The target was a DUF6950 domain-containing protein from Hyphomicrobiales, possibly a single domain of it, and the binder was a 76-residue miniprotein.

Target sequence: MRETDALDDYLSEERNHPFEWSSRRNGDCQLFLAGWVERIGWPGAGLPWRNRYSNENEARILLGERGGAVSAWCDLLGPPRMGSAARRGDVGQMAVDGWHLGMICTGTMWVIRAGEGGIRFVRPRTEIIVWDVGFS

Starting binder: MIKVSAEKIEDAFENLEFYDVTVTIDGEEKEVLITIDLGIDPNDLEQRDLDYDENDPEDKEYIEIAKDEVKKLRAQ

Structure prediction before any mutation:
């Protein structure tokens, strides 16, 4: 058993938030990650995106202008992690049906913004692209 | 030729339980993540491996075996 940390606090807050495109409550899968990294060292990560779109189509257009989810996260965090396992707090992107699903590593599992609202702990079997955020 | 083993994952998150279940059918081994939200329904077991399709009969067989094993472990 480990002590409660900043990620536990973030997840407890986000568990009560609905899924919402472009919301200040980090309501979609990419803003969910943005809210996390803002808390731990990247202030303003979500500012270019919040209140900029109202639906999936608009989100895809805006993200496409940045070259997609992977390119956007590289612009913010630099190159993805090379050759090592993800650690608690790292952010990830998994390709799914022409889309990228953003997720945060909890150490043993990953967590996503659930489409029905709140958060959902999951385990990806497909390889994901991971960025070290220096939390662990 | 079914072998199954479940292990509870400790300290993952408040009011959630997580179980890592290894299921082997005819020599093919798969791991299934089973979750329970105690704040909603402790009898509602859900799989959370992103690559599995609950509508695929083969995946469904592994998932149901995993859920049954978790139910047994929790009843002890």
């Amino acid at each position: 058993m480990r002590e409660t940390d900043a990620l536990d606090d973030y997840l407890s807050e986000e568990r009560n938030h609905p899924f919402e495109w472009s919301s200040r409550r980090n309501g979609d899968c990419q803003l969910f990650l943005a809210g996390w990294v803002e808390r731990i060292g990247w202030p303003g990560a979500g500012l270019p995106w919040r209140n900029r779109y109202s639906n999936e189509n608009e989100a895809r257009i805006l993200l496409g202008e940045r070259g997609g989810a992977v390119s956007a996260w590289c612009d913010l965090l630099g190159p993805p992690r090379m050759g090592s396992a993800a650690r608690r707090g790292d952010v990830g992107q998994m390709a799914v049906d022409g889309w990228h699903l953003g997720m945060i590593c909890t150490g043993t599992m990953w967590v996503i913004r659930a489409g029905e609202g709140g958060i959902r702990f999951v385990r990806p079997r497909t390889e994901i692209i991971v960025w070290d955020v220096g939390f662990s | 030729m079914i072998k199954v083993s479940a292990e509870k994952i400790e300290d993952a998150f408040e009011n959630l339980e997580f179980y890592d279940v290894t299921v082997t059918i005819d020599g093919e081994e798969k791991e299934v993540l089973i979750t329970i939200d105690l704040g909603i329904d402790p009898n509602d077991l859900e799989q959370r491996d992103l690559d599995y399709d609950e509508n695929d009969p083969e995946d469904k067989e592994y998932i149901e075996i995993a859920k049954d094993e978790v139910k047994k472990l929790r009843a002890q």

The site centered on the target's strand I119–R123, with a helix bearing L11 and R15 nearby. It combined nonpolar side chains, including M94, M109, F121 and V122, with several arginines. All structures and binding outcomes here are predictions, with no affinity measurements behind them. Each candidate was made by editing the template, the best design up to that point.

## Candidate 1

The L50D+Y52W variant was impaired in predicted binding. Binder loop residue L50 had rested against the target's M94, V122 and P124 and formed a backbone hydrogen bond with R123. D50 exchanged these for a salt bridge to target R120, while W52 made no lasting contact. The new charge pair probably did not repay the lost packing.

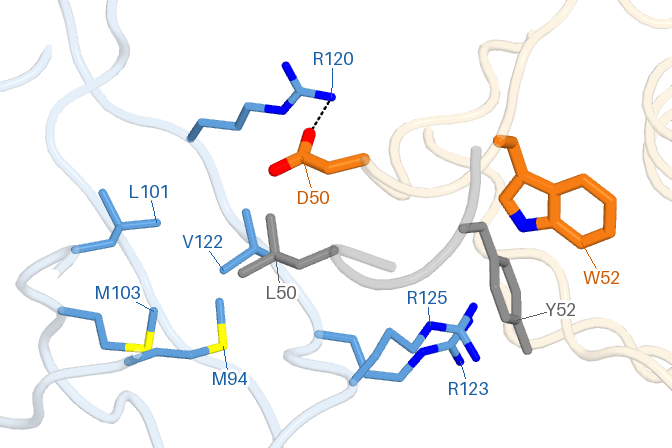
L50D+Y52W near target M94, R120, V122 and R123, with old side chains in gray, new ones in orange and target residues in blue. Throughout, dashed lines are the polar contacts of just the one model drawn; the text goes by what most predictions agree on, which may be fewer bonds.

## Candidate 2

For E7K+N15D+K71R, the computed change in binding was an increase. Binder loop residue N15 had only grazed the target's R15, whereas the negatively charged D15 formed a salt bridge with it. Binder positions 7 and 71 stayed off the interface, making the bridge a plausible, though not isolated, cause. This became the template.

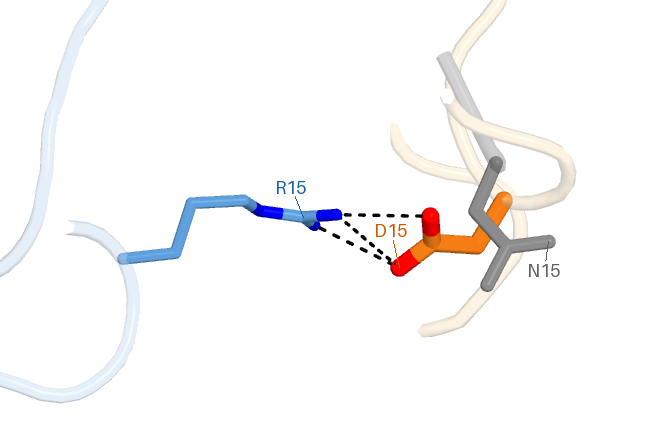
N15D beside the target's R15.

## Candidate 3

Given F18H+D20E, the binder was expected to bind about as well as before. On its second strand, H18 lay against target M109 and F121 as F18 had, and E20 kept the salt bridge to target R123. A ring and an acid were both conserved, but the edits were not retained.

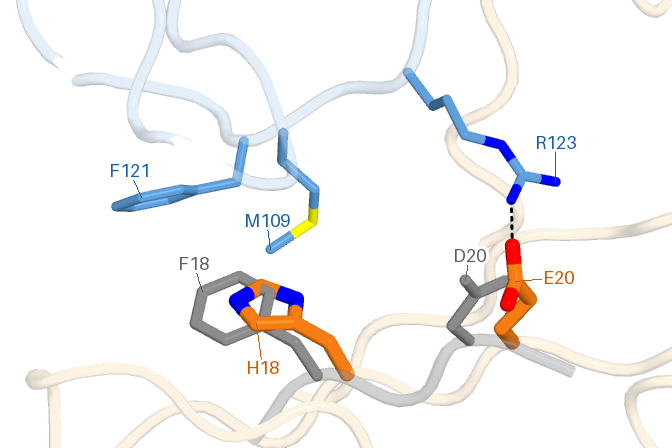
F18H+D20E with target M109, F121 and R123.

## Candidate 4

With L33I+R48K, modelled binding deteriorated sharply, and no reliable complex emerged. Binder L33, on the third strand, had contacted target M109, V122 and R123. Binder loop residue R48 had lain against target R120, despite their like charges, and V122, with its backbone bonded to R123. Preserving hydrophobicity and charge was not enough, suggesting that shape mattered at one or both positions.

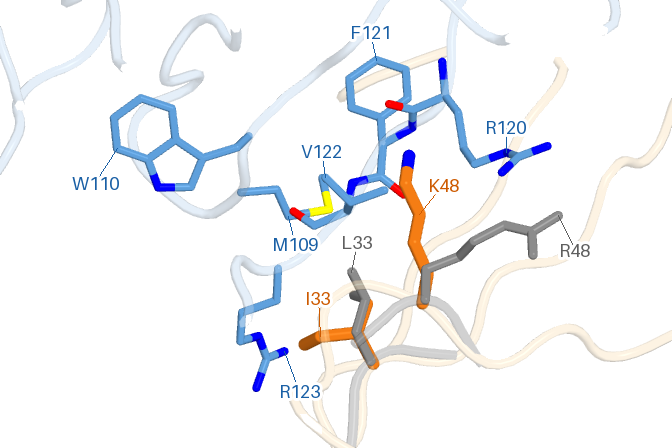
L33I+R48K laid onto the earlier pose, near target M109, R120, V122 and R123.

## Candidate 5

Predicted binding of I9S+D15W was severely impaired, leaving the binder's placement uncertain. In the binder's loop, serine shortened the I9 side chain that had met target T108 and M109, and tryptophan removed the charge paired with target R15. Either loss could have contributed.

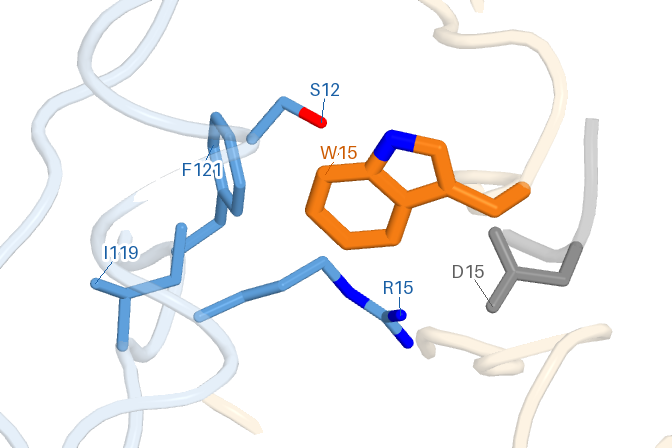
D15W near target S12, R15, I119 and F121.

## Candidate 6

I9L+E10P brought a decrease in computed binding. Binder L9 still reached target M109 but no longer T108. Position 10 had no persistent contact before or after, although proline may have restricted the loop's backbone.

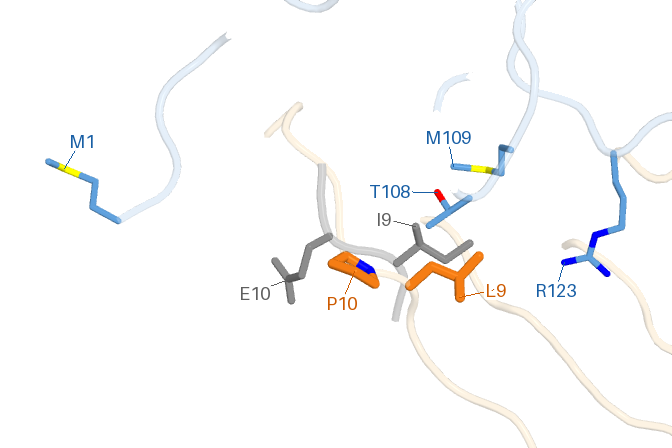
I9L+E10P near target T108 and M109.

## Candidate 7

A binder carrying F13Q+R48M was expected to bind far worse, and could not be placed reliably. Its F13 ring had nestled among target L11, S12, R15 and F121, a partly nonpolar surface probably ill suited to glutamine. The simultaneous loss of binder R48 prevented assigning blame.

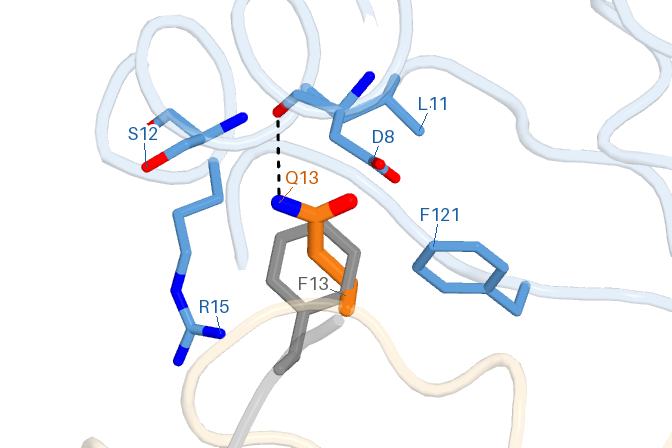
F13Q near target L11, S12, R15 and F121.

## Candidate 8

Relative to the template, F13H+R48G weakened modelled binding. Binder H13 left the phenylalanine's site, instead touching target D8 and hydrogen bonding to T4. Binder G48 lost the side-chain contacts but kept the backbone bond to target R123, showing that this bond did not require arginine.

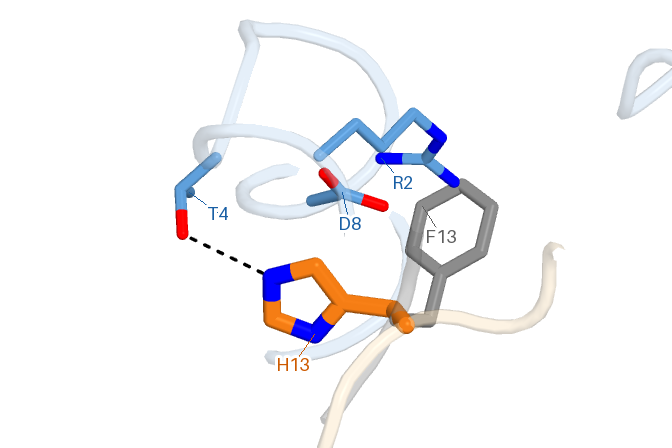
F13H near target R2, T4 and D8, with the old binder laid onto the new pose.

## Candidate 9

The V32I+Y52P variant was greatly impaired in predicted binding. Binder I32, on the third strand, lost a marginal contact with target R123. P52 gained one with target T126, while neighboring binder D51 lost its hydrogen bond there, and binder K30 approached the like-charged target R125. Proline may have distorted the loop, but these modest shifts hardly explained so large a decline.

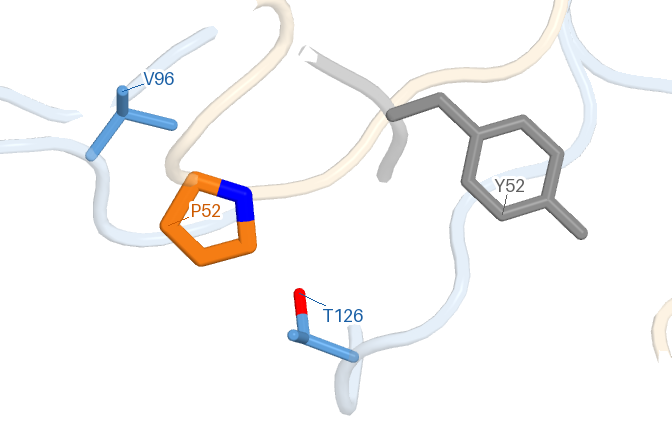
Y52P near target V96 and T126, with the old binder laid onto the new pose.

## Candidate 10

For A12V+E31K+R48Q, computed binding fell steeply, with no dependable arrangement of the two chains. Binder E31 had formed a salt bridge with target R123, so lysine plausibly introduced repulsion. The edits also enlarged binder A12, which had touched target D8, and replaced R48, so no single cause stood out.

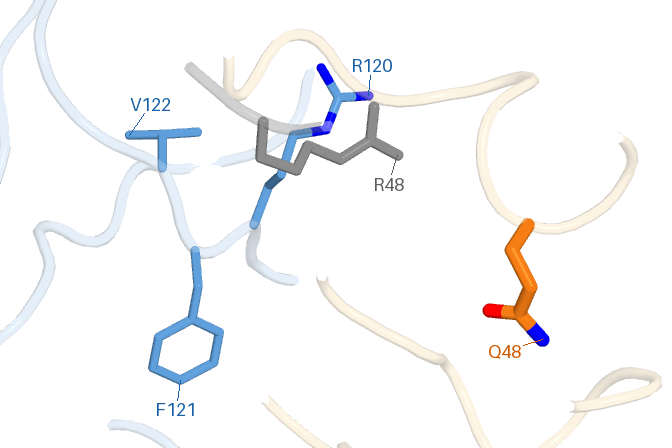
R48Q laid onto the earlier pose, near target R120, F121 and V122.

## Candidate 11

Given V32I+D49N, the binder was expected to bind better. Binder I32 only brushed target R123, as valine had. Loop residue N49 stayed against R123 without aspartate's salt bridge, and binder E31 lost its bridge too. The contacts did not account for the gain, but both edits passed into the template. The benign showing of I32 here also cast suspicion on P52 in candidate 9.

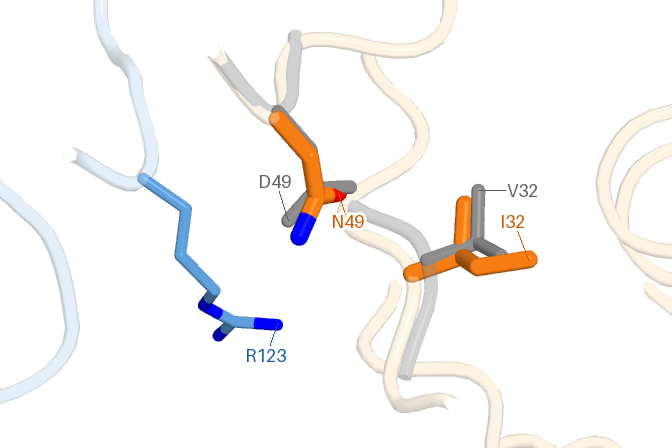
V32I+D49N beside target R123.

## Candidate 12

With L33Y+R48E+L50T, modelled binding deteriorated greatly, and no credible complex formed. Binder E48 might have complemented target R120, but any such benefit was insufficient. The edits also replaced both binder leucines flanking target V122 with more polar residues of different shape, probably disturbing the packing.

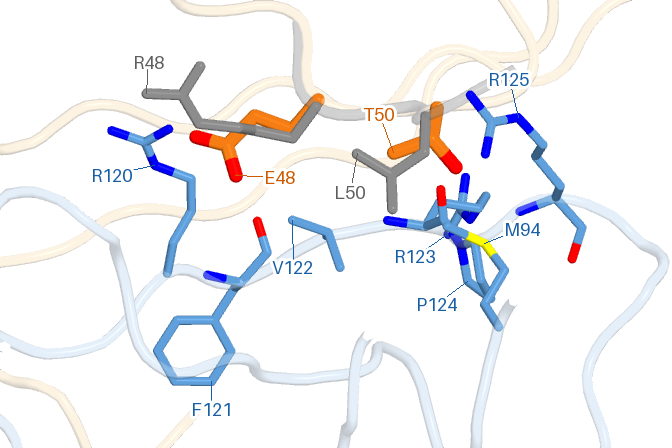
R48E+L50T laid onto the earlier pose, near target M94, R120, V122 and P124.

## Candidate 13

Predicted binding of F18Y+R48F+N49E was heavily impaired, with the binder's position unresolved. The edits added a hydroxyl to the binder ring facing target M109 and F121, put a rigid ring where R48 had met target R120, and restored an acid beside target R123. Their effects could not be separated.

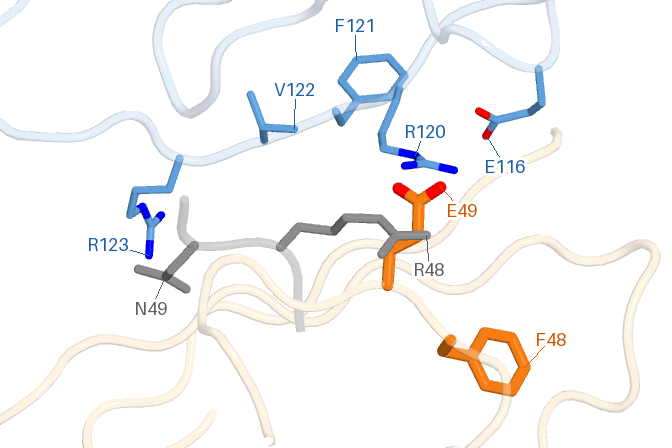
R48F+N49E laid onto the earlier pose, near target R120, F121 and R123.

## Candidate 14

I9L+D11E produced essentially no change in computed binding. Binder L9 again lost target T108. The longer E11 went beyond aspartate's glancing contact, forming a salt bridge with target R2, hydrogen bonding to T108 and touching M109, but also neared the like-charged D8. Gains and losses may have cancelled, and the template was kept.

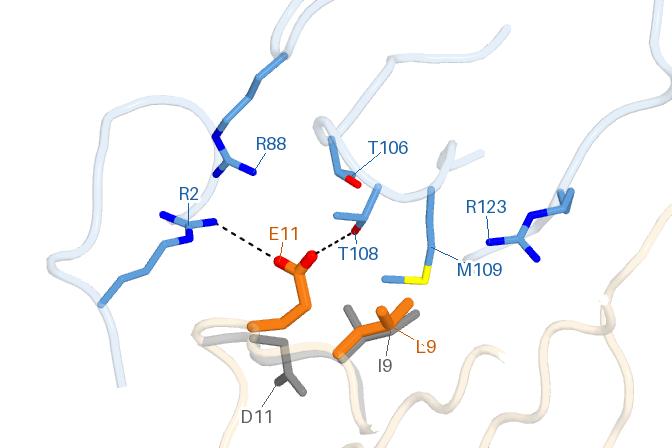
I9L+D11E near target R2, T108 and M109.

## Candidate 15

A binder carrying F18Y+R48F was expected to bind much worse, again without a trustworthy placement. Binder N49 was intact this time, so the failure seen in candidate 13 did not require N49E. The hydroxyl near target M109 and F121, the ring near R120, or both probably fitted poorly.

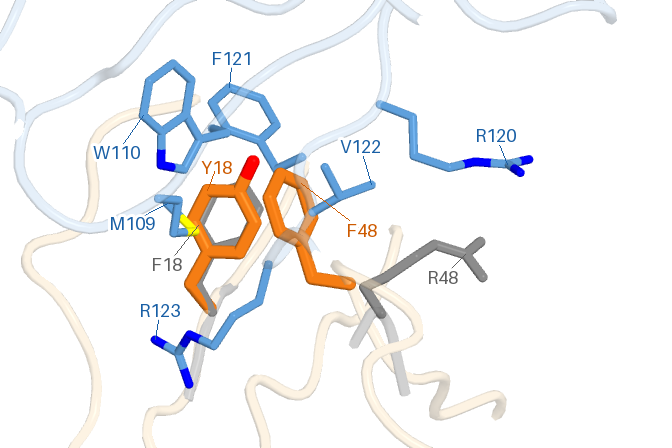
F18Y+R48F laid onto the earlier pose, near target M109, R120 and F121.

## Candidate 16

Relative to the template, R48S+N49L+D51F drastically weakened modelled binding and left no well-defined complex. These binder loop positions had lain against target R120, R123 and R125, respectively. Shortening the first and making the others hydrophobic probably suited this charged surface poorly.

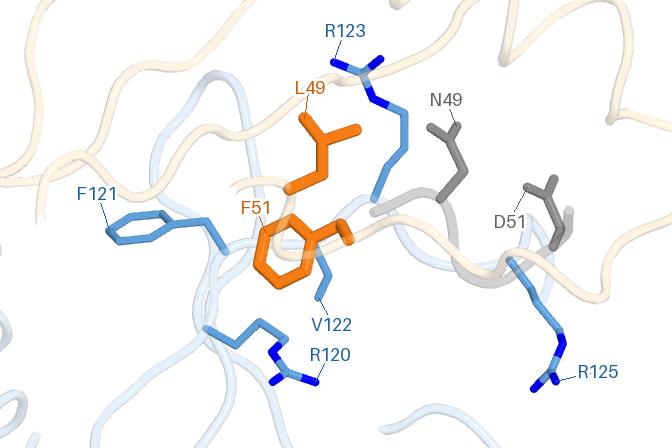
N49L+D51F laid onto the earlier pose, near target R123 and R125.

## Candidate 17

The L33W+R48Y variant was strongly impaired in predicted binding and docked differently. Binder W33 met target W99, while Y48 contacted target F19, W99, L101 and A114 and lost the backbone bond to R123. The large rings may have been unable to fit the original interface.

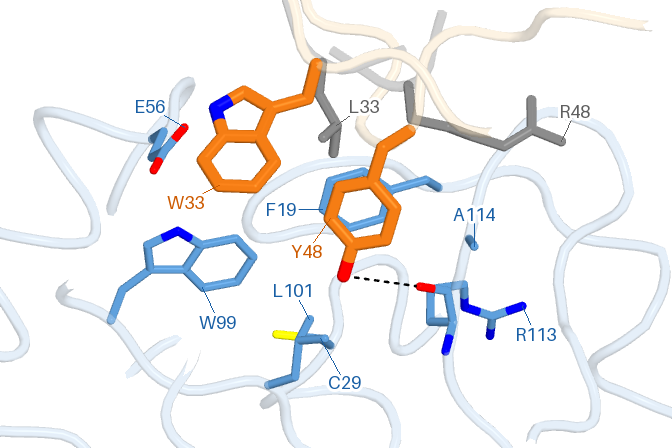
L33W+R48Y near target F19, W99, L101 and A114, with the old binder laid onto the new pose.

## Candidate 18

For A12G+T35E, computed binding increased. Binder G12 gave up alanine's contact with target D8 and just reached F121, while E35, on the third strand, lost a faint contact with F121. Meanwhile, binder D11 gained a salt bridge to target R2 and hydrogen bonds to T106 and T108. Glycine's flexibility may have let the loop settle there, although neither edit was tested alone. Both were carried forward.

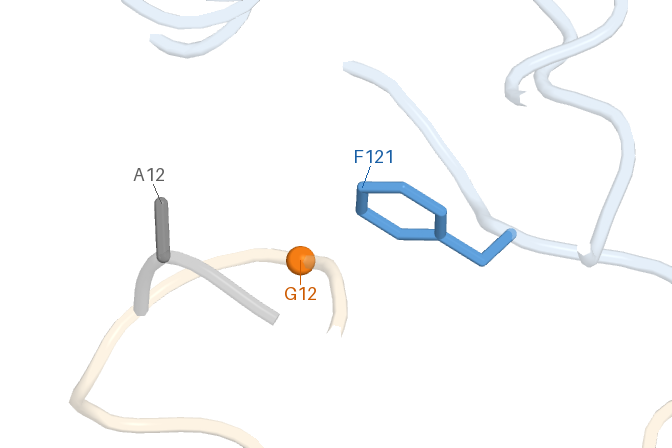
A12G near target F121, with the old binder laid onto the new pose.

## Candidate 19

Given D20A+N49I, the binder was expected to bind far worse, and no convincing complex was found. Binder D20 had formed a salt bridge with target R123, and N49 had rested against the same arginine. Making both nonpolar probably left its charge poorly accommodated.

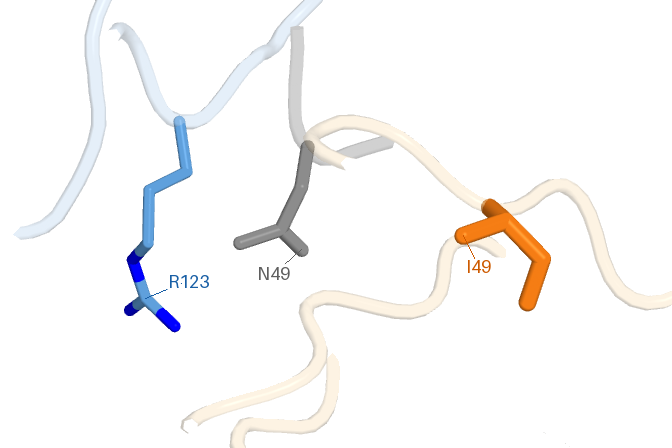
N49I laid onto the earlier pose, beside target R123.

## What the predictions favored

The best design was candidate 18, combining E7K+A12G+N15D+V32I+T35E+D49N+K71R. It had a confidently modelled interface and was predicted to bind far better than the starting binder.

Final binder: MIKVSAKKIEDGFEDLEFYDVTVTIDGEEKEILIEIDLGIDPNDLEQRNLDYDENDPEDKEYIEIAKDEVRKLRAQ

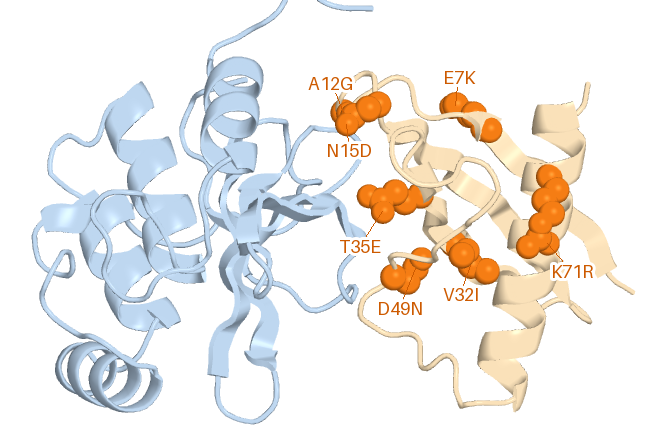
The final complex, with the target in pale blue, the binder in pale orange and side chains changed from the start as orange spheres.

The predictions favored nonpolar packing bordered by acids. Binder F13 sat between the target's helix and F121, while I9, L16, F18, L33 and L50 covered the surface formed by target M109, F121, V122 and M94. Histidine was tolerated at binder position 18 alongside D20E. Binder D11, D15 and D20 paired with target R2, R15 and R123, and glutamate also served at 11 and 20. Small or polar residues, G12 and N49, accompanied gains in the loops.

Binder R48 and L50 held target R123 through backbone hydrogen bonds. Every candidate replacing R48 fared worse, although always with other edits, so the predictions favored keeping it despite the like charge of target R120. With the same caveat, they disfavored replacing binder F13, L33 or L50, introducing proline at 10 or 52, and putting hydrophobic side chains in place of the polar ones facing the target's arginines.